Designing a minibinder against an ester cyclase from Sinomonas mesophila

The target was an ester cyclase from Sinomonas mesophila, or possibly one domain of it. Its binding site lay across several strands and their neighboring loops, where small and hydrophobic side chains sat among charged ones.

Target sequence: MTVEDVRRLDEDGVAAWDSHDPDRFVGMFADGFEFRESSLPEPLTTTDQVREYMNSWFTAFPDLHVAATDRVISDDSVAGEIEFTGTHTGPLTAGGQQIPATGKSVRSTAAYLFHVKDGKISSFSARPDTMDLMMQLGIMGSPSAGQ

Starting binder, 64 residues: MITAEELDRLERMITQMRRLLNALSSSDSDGDDYNPVEQQVMSQMLDQLEQLKLKLKKKEKEEQ

Modelled complex:
Amino acid sequence: MTVEDVRRLDEDGVAAWDSHDPDRFVGMFADGFEFRESSLPEPLTTTDQVREYMNSWFTAFPDLHVAATDRVISDDSVAGEIEFTGTHTGPLTAGGQQIPATGKSVRSTAAYLFHVKDGKISSFSARPDTMDLMMQLGIMGSPSAGQ
Amino acid sequence: MITAEELDRLERMITQMRRLLNALSSSDSDGDDYNPVEQQVMSQMLDQLEQLKLKLKKKEKEEQ
């Protein structure tokens, strides 16, 4: 793959999140992919799991907007950061607890990294800044306090 | 083509991830709030970022 091909894949992934289109995102994944997110106890390995994960964010923030703020692109991988904004009007699962809607607006970030094989994403890792998000929602305490 | 600016961005990402990982591990005296899954995922991402840096530095030399 060229760097330009990988850049388009990254742009398509960000656009899929920003347009609330889980099918567009999961269609980018290779067979046997792994999706890891720092708050999930196990990797997601099916497109239905990734779709449900994305939909959980869209439920919590129906007006979610996502944009890349920084990225480094190679011929087989991307390392980047996104900024996301939204209003917390549905239930959100974070830090092992389900948080009912707070009505608060947030502007937070997530780091991400993915690898490409044969034109598809073979592995994807994400680290939302969960502590920052919980502070903006007005929730006090460590991740362990919610259980 | 990889530029010095891209390597700087990668270095900043590495520094930020390491800082957050250190803050997570130092939040408790005994690690009672230690989340092995979160630290494991962040450590894996940090390792992958370091390997990407080495790959890009090697490729930069080869294209000189």
């Amino acid at each position: 793959m060229t760097v330009e091909d990988v850049r388009r894949l990254d742009e398509d992934g960000v656009a899929a999140w920003d347009s609330h289109d889980p099918d567009r995102f999961v269609g980018m994944f290779a067979d046997g992919f792994e999706f890891r997110e720092s708050s999930l106890p196990e990797p997601l390995t099916t497109t239905d799991q990734v779709r449900e994960y994305m939909n959980s964010w869209f439920t919590a923030f129906p007006d979610l907007h996502v944009a890349a703020t920084d990225r480094v692109i190679s011929d087989d991988s991307v390392a980047g950061e996104i900024e996301f904004t939204g209003t917390h009007t549905g239930p959100l699962t974070a830090g092992g607890q389900q948080i009912p809607a707070t009505g608060k607006s947030v502007r937070s970030t997530a780091a991400y990294l993915f690898h490409v094989k044969d034109g598809k994403i073979s592995s994807f890792s994400a680290r939302p800044d969960t502590m920052d998000l919980m502070m903006q929602l007005g929730i006090m305490g460590s991740p362990s306090a919610g259980q | 083509m990889i530029t010095a600016e891209e390597l700087d961005r990668l270095e900043r990402m590495i520094t930020q991830m390491r800082r957050l990982l250190n803050a997570l591990s130092s939040s408790d005296s005994d690690g009672d709030d230690y989340n092995p899954v979160e630290q494991q995922v962040m450590s894996q991402m940090l390792d992958q970022l370091e390997q990407l840096k080495l790959k890009l530095k090697k490729k930069e030399k080869e294209e000189q």

The binder met this site with two helices. On the first, Met13 lay against the target's Asp70, Arg71, Ala79 and Gly80. On the second, Met45 rested on the target's strands around Tyr112 and Ala126. Nothing here was measured, and every structure and outcome came from computational prediction. Each variant was built on the running best and compared with it.

1. E6K with M13E was predicted to be strongly deleterious, and no reliable complex emerged. Both mutations were in the first helix, where Glu6 had only grazed the target's Val72. Replacing Met13 with glutamate would put a negative charge against small, nonpolar Ala79 and close to acidic Asp70. That seemed the likelier culprit, although neither mutation was tried alone.

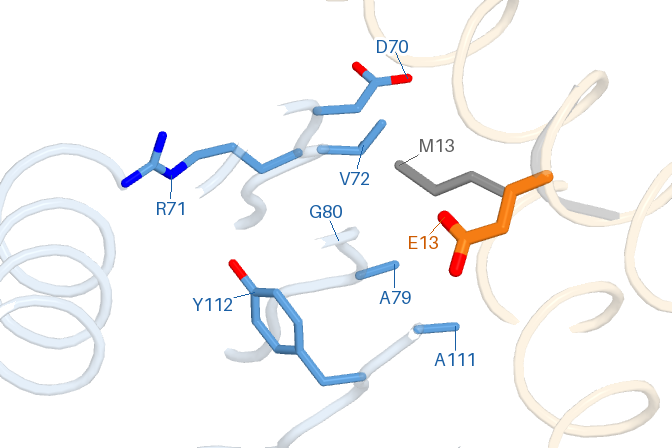
M13E near the target's Asp70, Ala79 and Gly80, with the variant overlaid on the earlier pose, the old side chain in gray, the new one in orange and target residues in blue. Dashes in these pictures mark polar contacts in a single prediction; the text counts only contacts that most of the models share.

2. D33R and K59Q together came out neutral in the prediction. Binder position 33, in a loop, had no stable contact with either charge. Near the end of the second helix, Lys59 had formed a salt bridge with the target's Asp75, which glutamine merely brushed. That peripheral charge pair appeared dispensable.

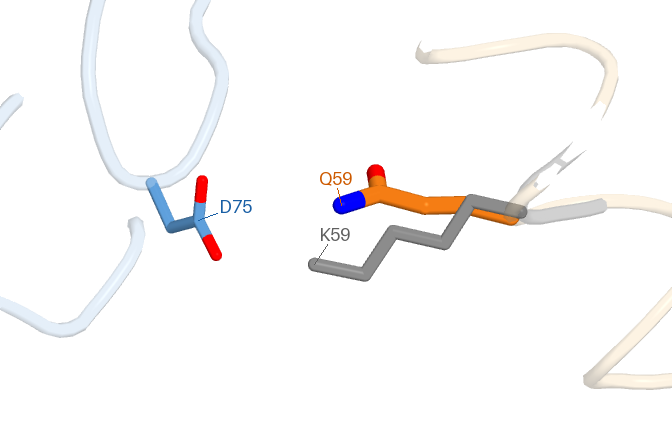
K59Q beside the target's Asp75.

3. Q44E, Q48D, L49F and K55N, all in the second helix, were predicted to be highly deleterious as a set. Glu44 gained a salt bridge with the target's Arg36, and Phe49 extended beyond Leu113 to Ala79 and Tyr112. However, Asp48 lost glutamine's contact with His115, and Asn55 gave up lysine's salt bridges to Asp75 and Asp76. Those lost bridges, or a carboxylate against hydrophobic Leu113, may have outweighed the gains.

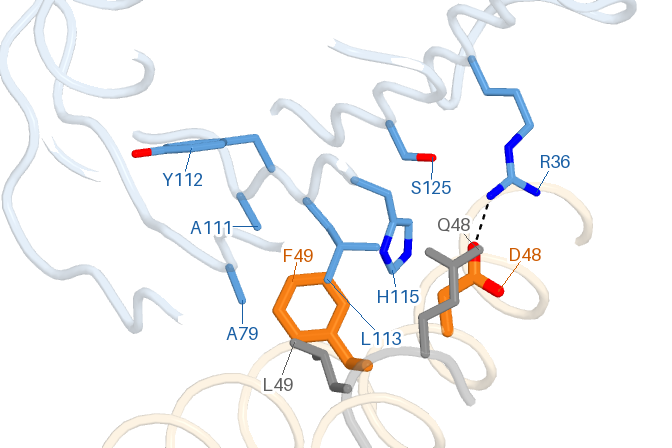
L49F and Q48D near the target's Ala79, Tyr112, Leu113 and His115.

4. Pairing E6D with R9I in the first helix was predicted to be beneficial, and this variant became the running best. Ile9 gave up arginine's salt bridge to the target's Asp70 but still lay against that residue and also reached Val72. Asp6 settled against Val72 as well. Elsewhere, the binder's Leu20 met Arg127, while its Met13 lost touch with Asp70. Better coverage of the nonpolar valine plausibly explained the gain, which belonged to the pair.

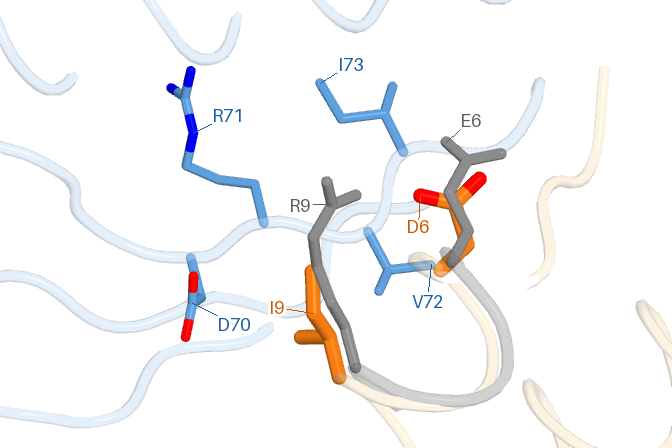
R9I and E6D beside the target's Asp70 and Val72.

5. For M42W with Q48D, the predicted effect was strongly deleterious. In the second helix, Trp42 leaned on the target's Arg127 as methionine had, finding no new partner for its bulk. Asp48 again kept Leu113 and lost His115. Aspartate's presence in both this variant and variant 3 suggested that its charge suited the spot poorly, but tryptophan could also have contributed.

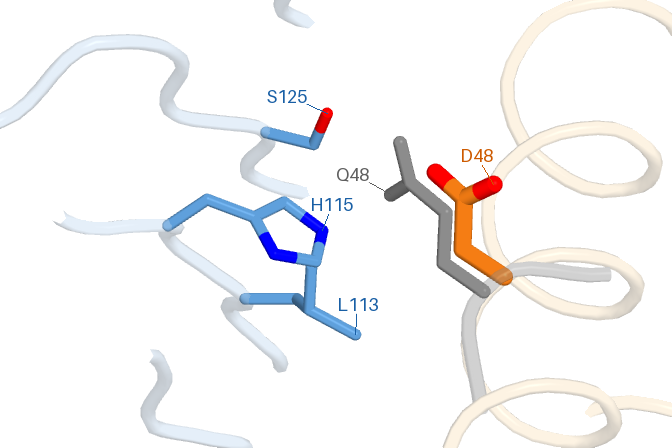
Q48D beside the target's Leu113, His115 and Ser125.

6. The combination of I9K, D30A, Q44D and Q48S was predicted to be neutral, so the running best stood. Lys9 kept the target's Val72 and restored a salt bridge to Asp70. The binder's Met13 regained Asp70, while its Asp6 lost Val72. Asp44 turned glutamine's hydrogen bond with Arg36 into a salt bridge, and loop position 30 stayed clear of the target. Ser48 touched Leu113 but not His115, hinting that the missing histidine contact alone had not explained the aspartate results.

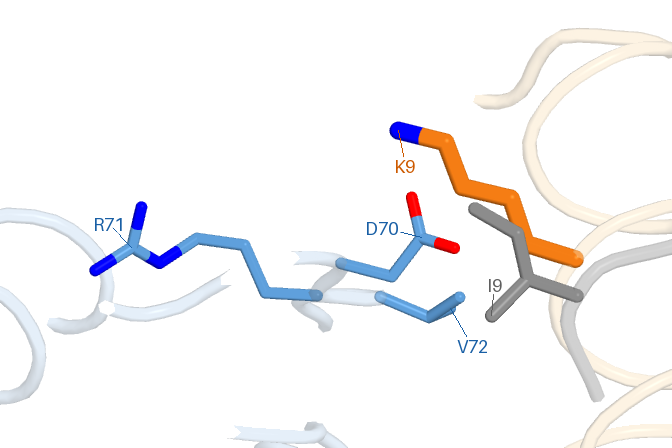
I9K beside the target's Asp70, Arg71 and Val72.

7. D6N, M42I, Q48V and L52I added up to a severely deleterious prediction, with no trustworthy binding position. The original residues had touched the target's Val72, Arg127, Leu113 and His115, with Leu52 lightly skimming the region around Ser74. Isoleucine and valine branch close to the backbone and favor helices less than the residues they replaced, so the second helix may have suffered. No individual cause could be identified.

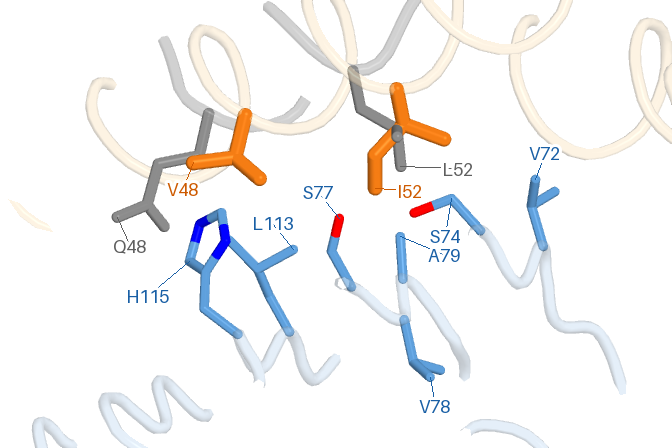
Q48V and L52I near the target's Val72, Ser74, Leu113 and His115.

8. I9L plus L10F was also predicted to be strongly deleterious and left the binder's placement uncertain. Ile9 and Leu10, neighbors in the first helix, had both rested on the target's Val72. The replacements were still hydrophobic, which pointed to shape as the problem. Phenylalanine may have been too large, or leucine's different branching may have spoiled the fit.

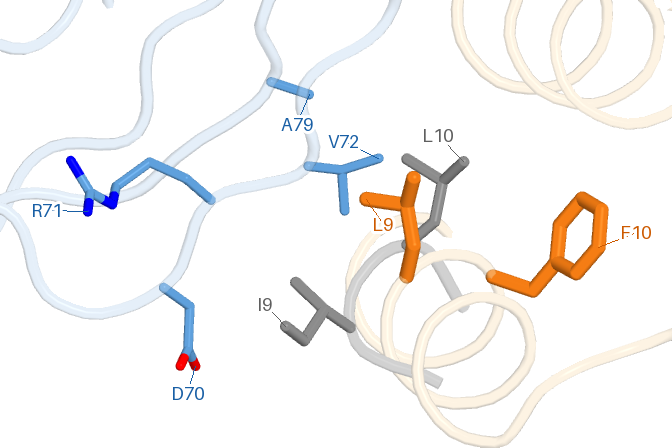
I9L and L10F near the target's Asp70, Val72 and Ala79, with the variant overlaid on the earlier pose.

9. A large deleterious effect was predicted for R12D, V41M, Q48R and K55I, which yielded no dependable complex. Arg12 in the first helix had formed a salt bridge with the target's Asp70, so aspartate would turn attraction into repulsion. In the second, Ile55 could not replace lysine's bridges to Asp75 and Asp76. Those electrostatic costs offered an explanation, though the changes at position 41, by Glu37 and Ser38, and position 48, by Leu113, could not be cleared.

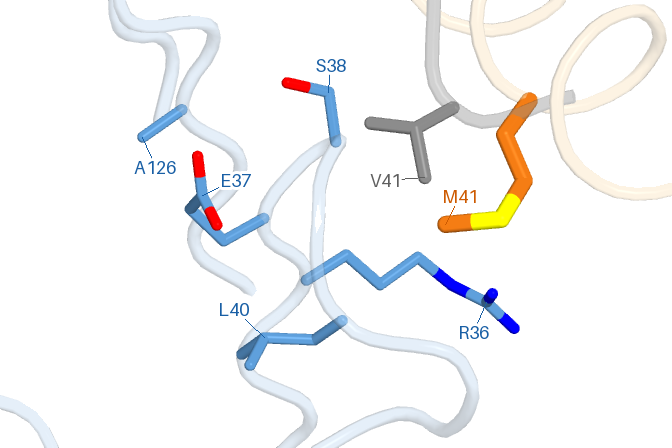
V41M near the target's Arg36, Glu37 and Ser38, with the variant overlaid on the earlier pose.

10. Together, M1S, D32W, M42N and M45F were predicted to be deleterious. Ser1 stayed off the interface, Asn42 kept the target's Arg127, and Trp32 reached from its loop to Met131, Met134 and Met140. Phe45 held Ala111, Tyr112 and Ser125 and gained Leu113, but lost Ala126 and Arg127. The binder's Met17 picked up Arg127, and its Gln48 exchanged His115 for a hydrogen bond to Ser125. A rigid ring may have suited position 45 less than flexible methionine, though these mixed contacts left the cause unclear.

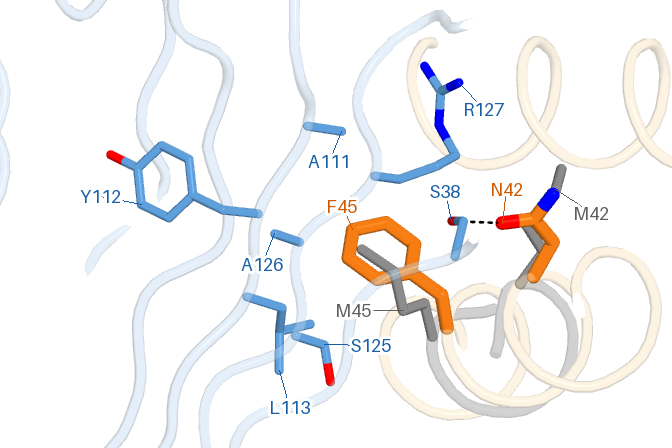
M45F and M42N near the target's Ala111, Tyr112, Leu113 and Arg127.

11. D30A with V37I was predicted to be neutral. Loop position 30 again had no stable partner. Early in the second helix, isoleucine lay on the target's Pro41 just as valine had, so its extra carbon brought no evident advantage.

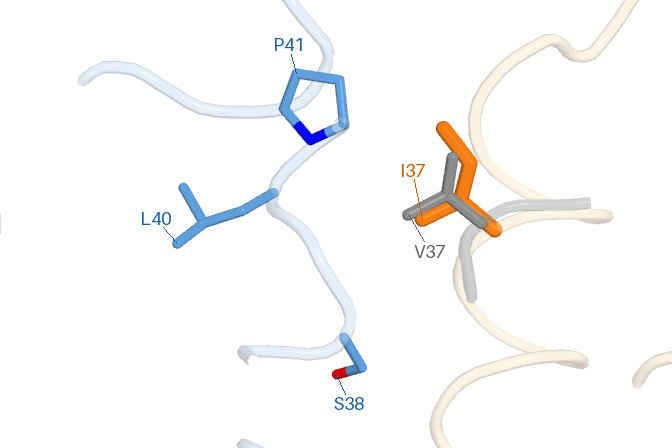
V37I beside the target's Leu40 and Pro41.

12. The prediction for V37M and L56I was likewise neutral. Met37 kept the contact with the target's Pro41, which seemed to accept several aliphatic shapes. Farther along the second helix, Leu56 had barely reached Val72 and Ser74, and isoleucine skimmed only Val72, so little was at stake.

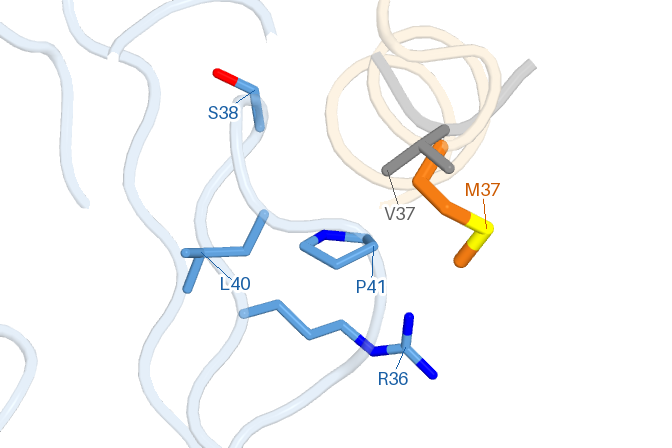
V37M near the target's Ser38, Leu40 and Pro41.

13. Y34Q, V37I, V41F and Q44F, clustered in the second helix, were predicted to be beneficial and became the running best. Valine at position 41 had touched only the target's Glu37 and Ser38. Phe41 also covered Arg36, Ser125, Ala126 and Arg127, taking over the Ser125 to Arg127 stretch from the binder's Met45. Phe44 lay against Arg36 in place of a hydrogen bond, a reasonable pairing since aromatic rings associate well with arginine. Gln34 reached Gly95 and Gly96, where tyrosine had made no lasting contact, and Ile37 spread to Ser39 and Leu40. Because V37I had been neutral in variant 11, the gain probably depended on its companions, with Phe41 an appealing but unproven candidate.

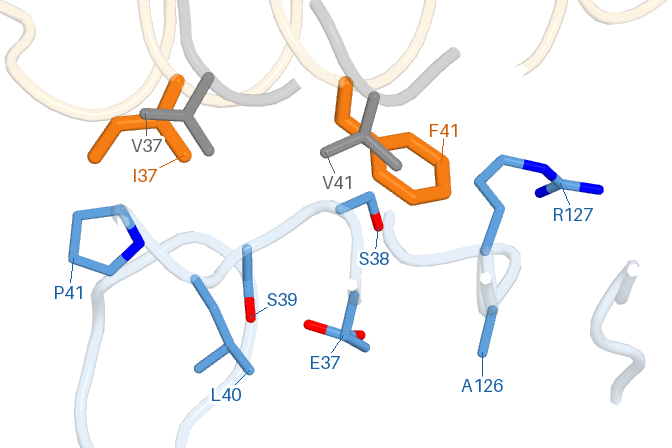
V41F and V37I near the target's Glu37, Ser38, Pro41, Ala126 and Arg127.

14. I9R, M17Q, F41Y and L49I were jointly predicted to be strongly deleterious, and no convincing complex formed. Ile9 had covered the target's Val72, Met17 had grazed Arg127, and Leu49 had rested on Leu113. Tyrosine would add a hydroxyl to the well-surrounded ring at position 41, perhaps without room or a hydrogen-bond partner. Undoing R9I could have hurt too, so the blame remained unresolved.

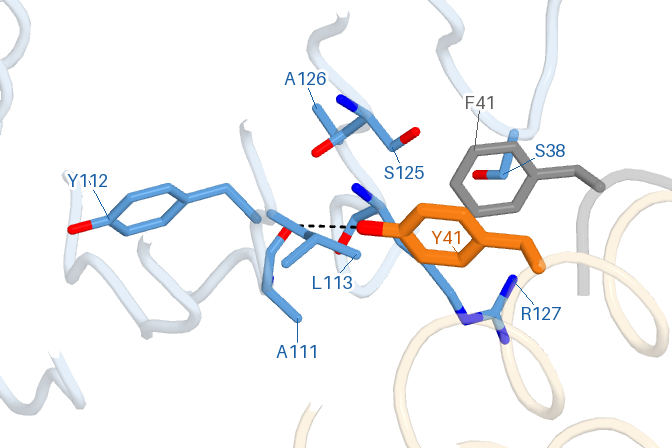
F41Y near the target's Ser38, Tyr112, Ala126 and Arg127.

15. Combining Q34A with E38Y in the second helix gave a deleterious prediction. Ala34 lost glutamine's contact with the target's Gly95 and Gly96, presumably because it was too short. Tyr38 pressed on Ser38 of the target, which glutamate had only brushed, but the binder's Leu20 lost Arg127 and its Ile37 lost Leu40. Either mutation might have shifted this end of the interface.

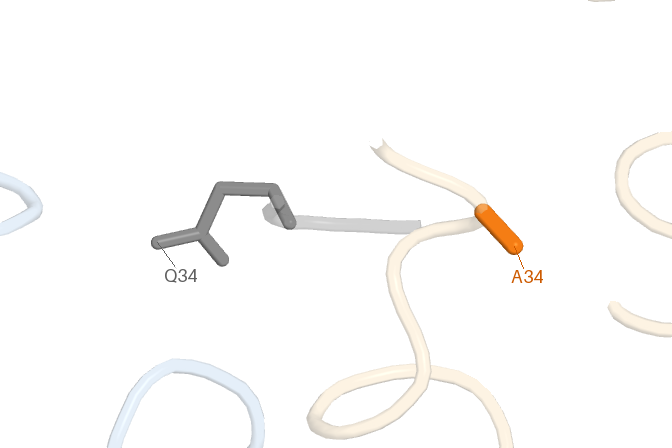
Q34A with the old binder overlaid on the new pose and no target residue near enough to be drawn.

16. L20I and Q40R were predicted to be neutral as a pair. In the first helix, Ile20 preserved leucine's contact with the target's Arg127. In the second, Arg40 just grazed Pro41, where glutamine had made no steady contact. With the interface nearly unchanged, neither mutation was carried forward.

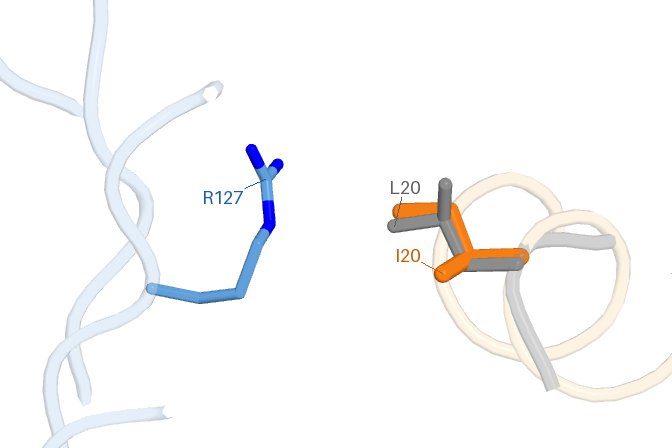
L20I beside the target's Arg127.

The best design overall was variant 13, carrying E6D, R9I, Y34Q, V37I, V41F and Q44F. It was predicted to be far better than the starting binder, with a confidently modelled interface.

Final binder: MITAEDLDILERMITQMRRLLNALSSSDSDGDDQNPIEQQFMSFMLDQLEQLKLKLKKKEKEEQ

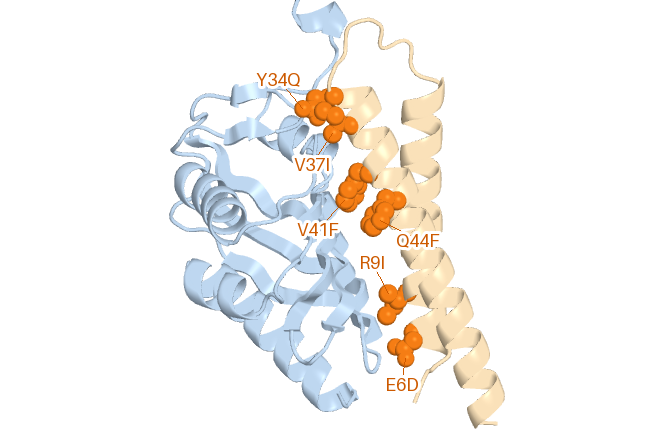
The final complex, with the target in pale blue, the binder in pale orange and side chains that differ from the start as orange spheres.

For this target, the predictions favored a first helix that covered Val72 with Asp6, Ile9 and Leu10, placed nonpolar Met13 over Ala79 and Gly80, and offered Arg12 to Asp70. Lysine was also tolerated at position 9. On the second helix, they favored Phe41 between the target's Ser38 and Ala126, Phe44 against Arg36, an aliphatic residue at 37 on Pro41, and Gln34 reaching the glycine loop. The binder's Met42, Met45 and Leu49 supplied packing against Arg127, Tyr112 and Leu113, respectively, with a small or medium uncharged polar residue at 48 and Lys55 facing Asp75 and Asp76.

The predictions disfavored variants with acids at binder positions 12, 13 or 48, larger rings at 10, 42 or 45, tyrosine at 41, or no positive charge at 55. Each of those changes came with others, so these cautions remained inferences. Extra salt bridges and contacts did not guarantee a predicted gain, and both improvements came with broader hydrophobic coverage of the existing site.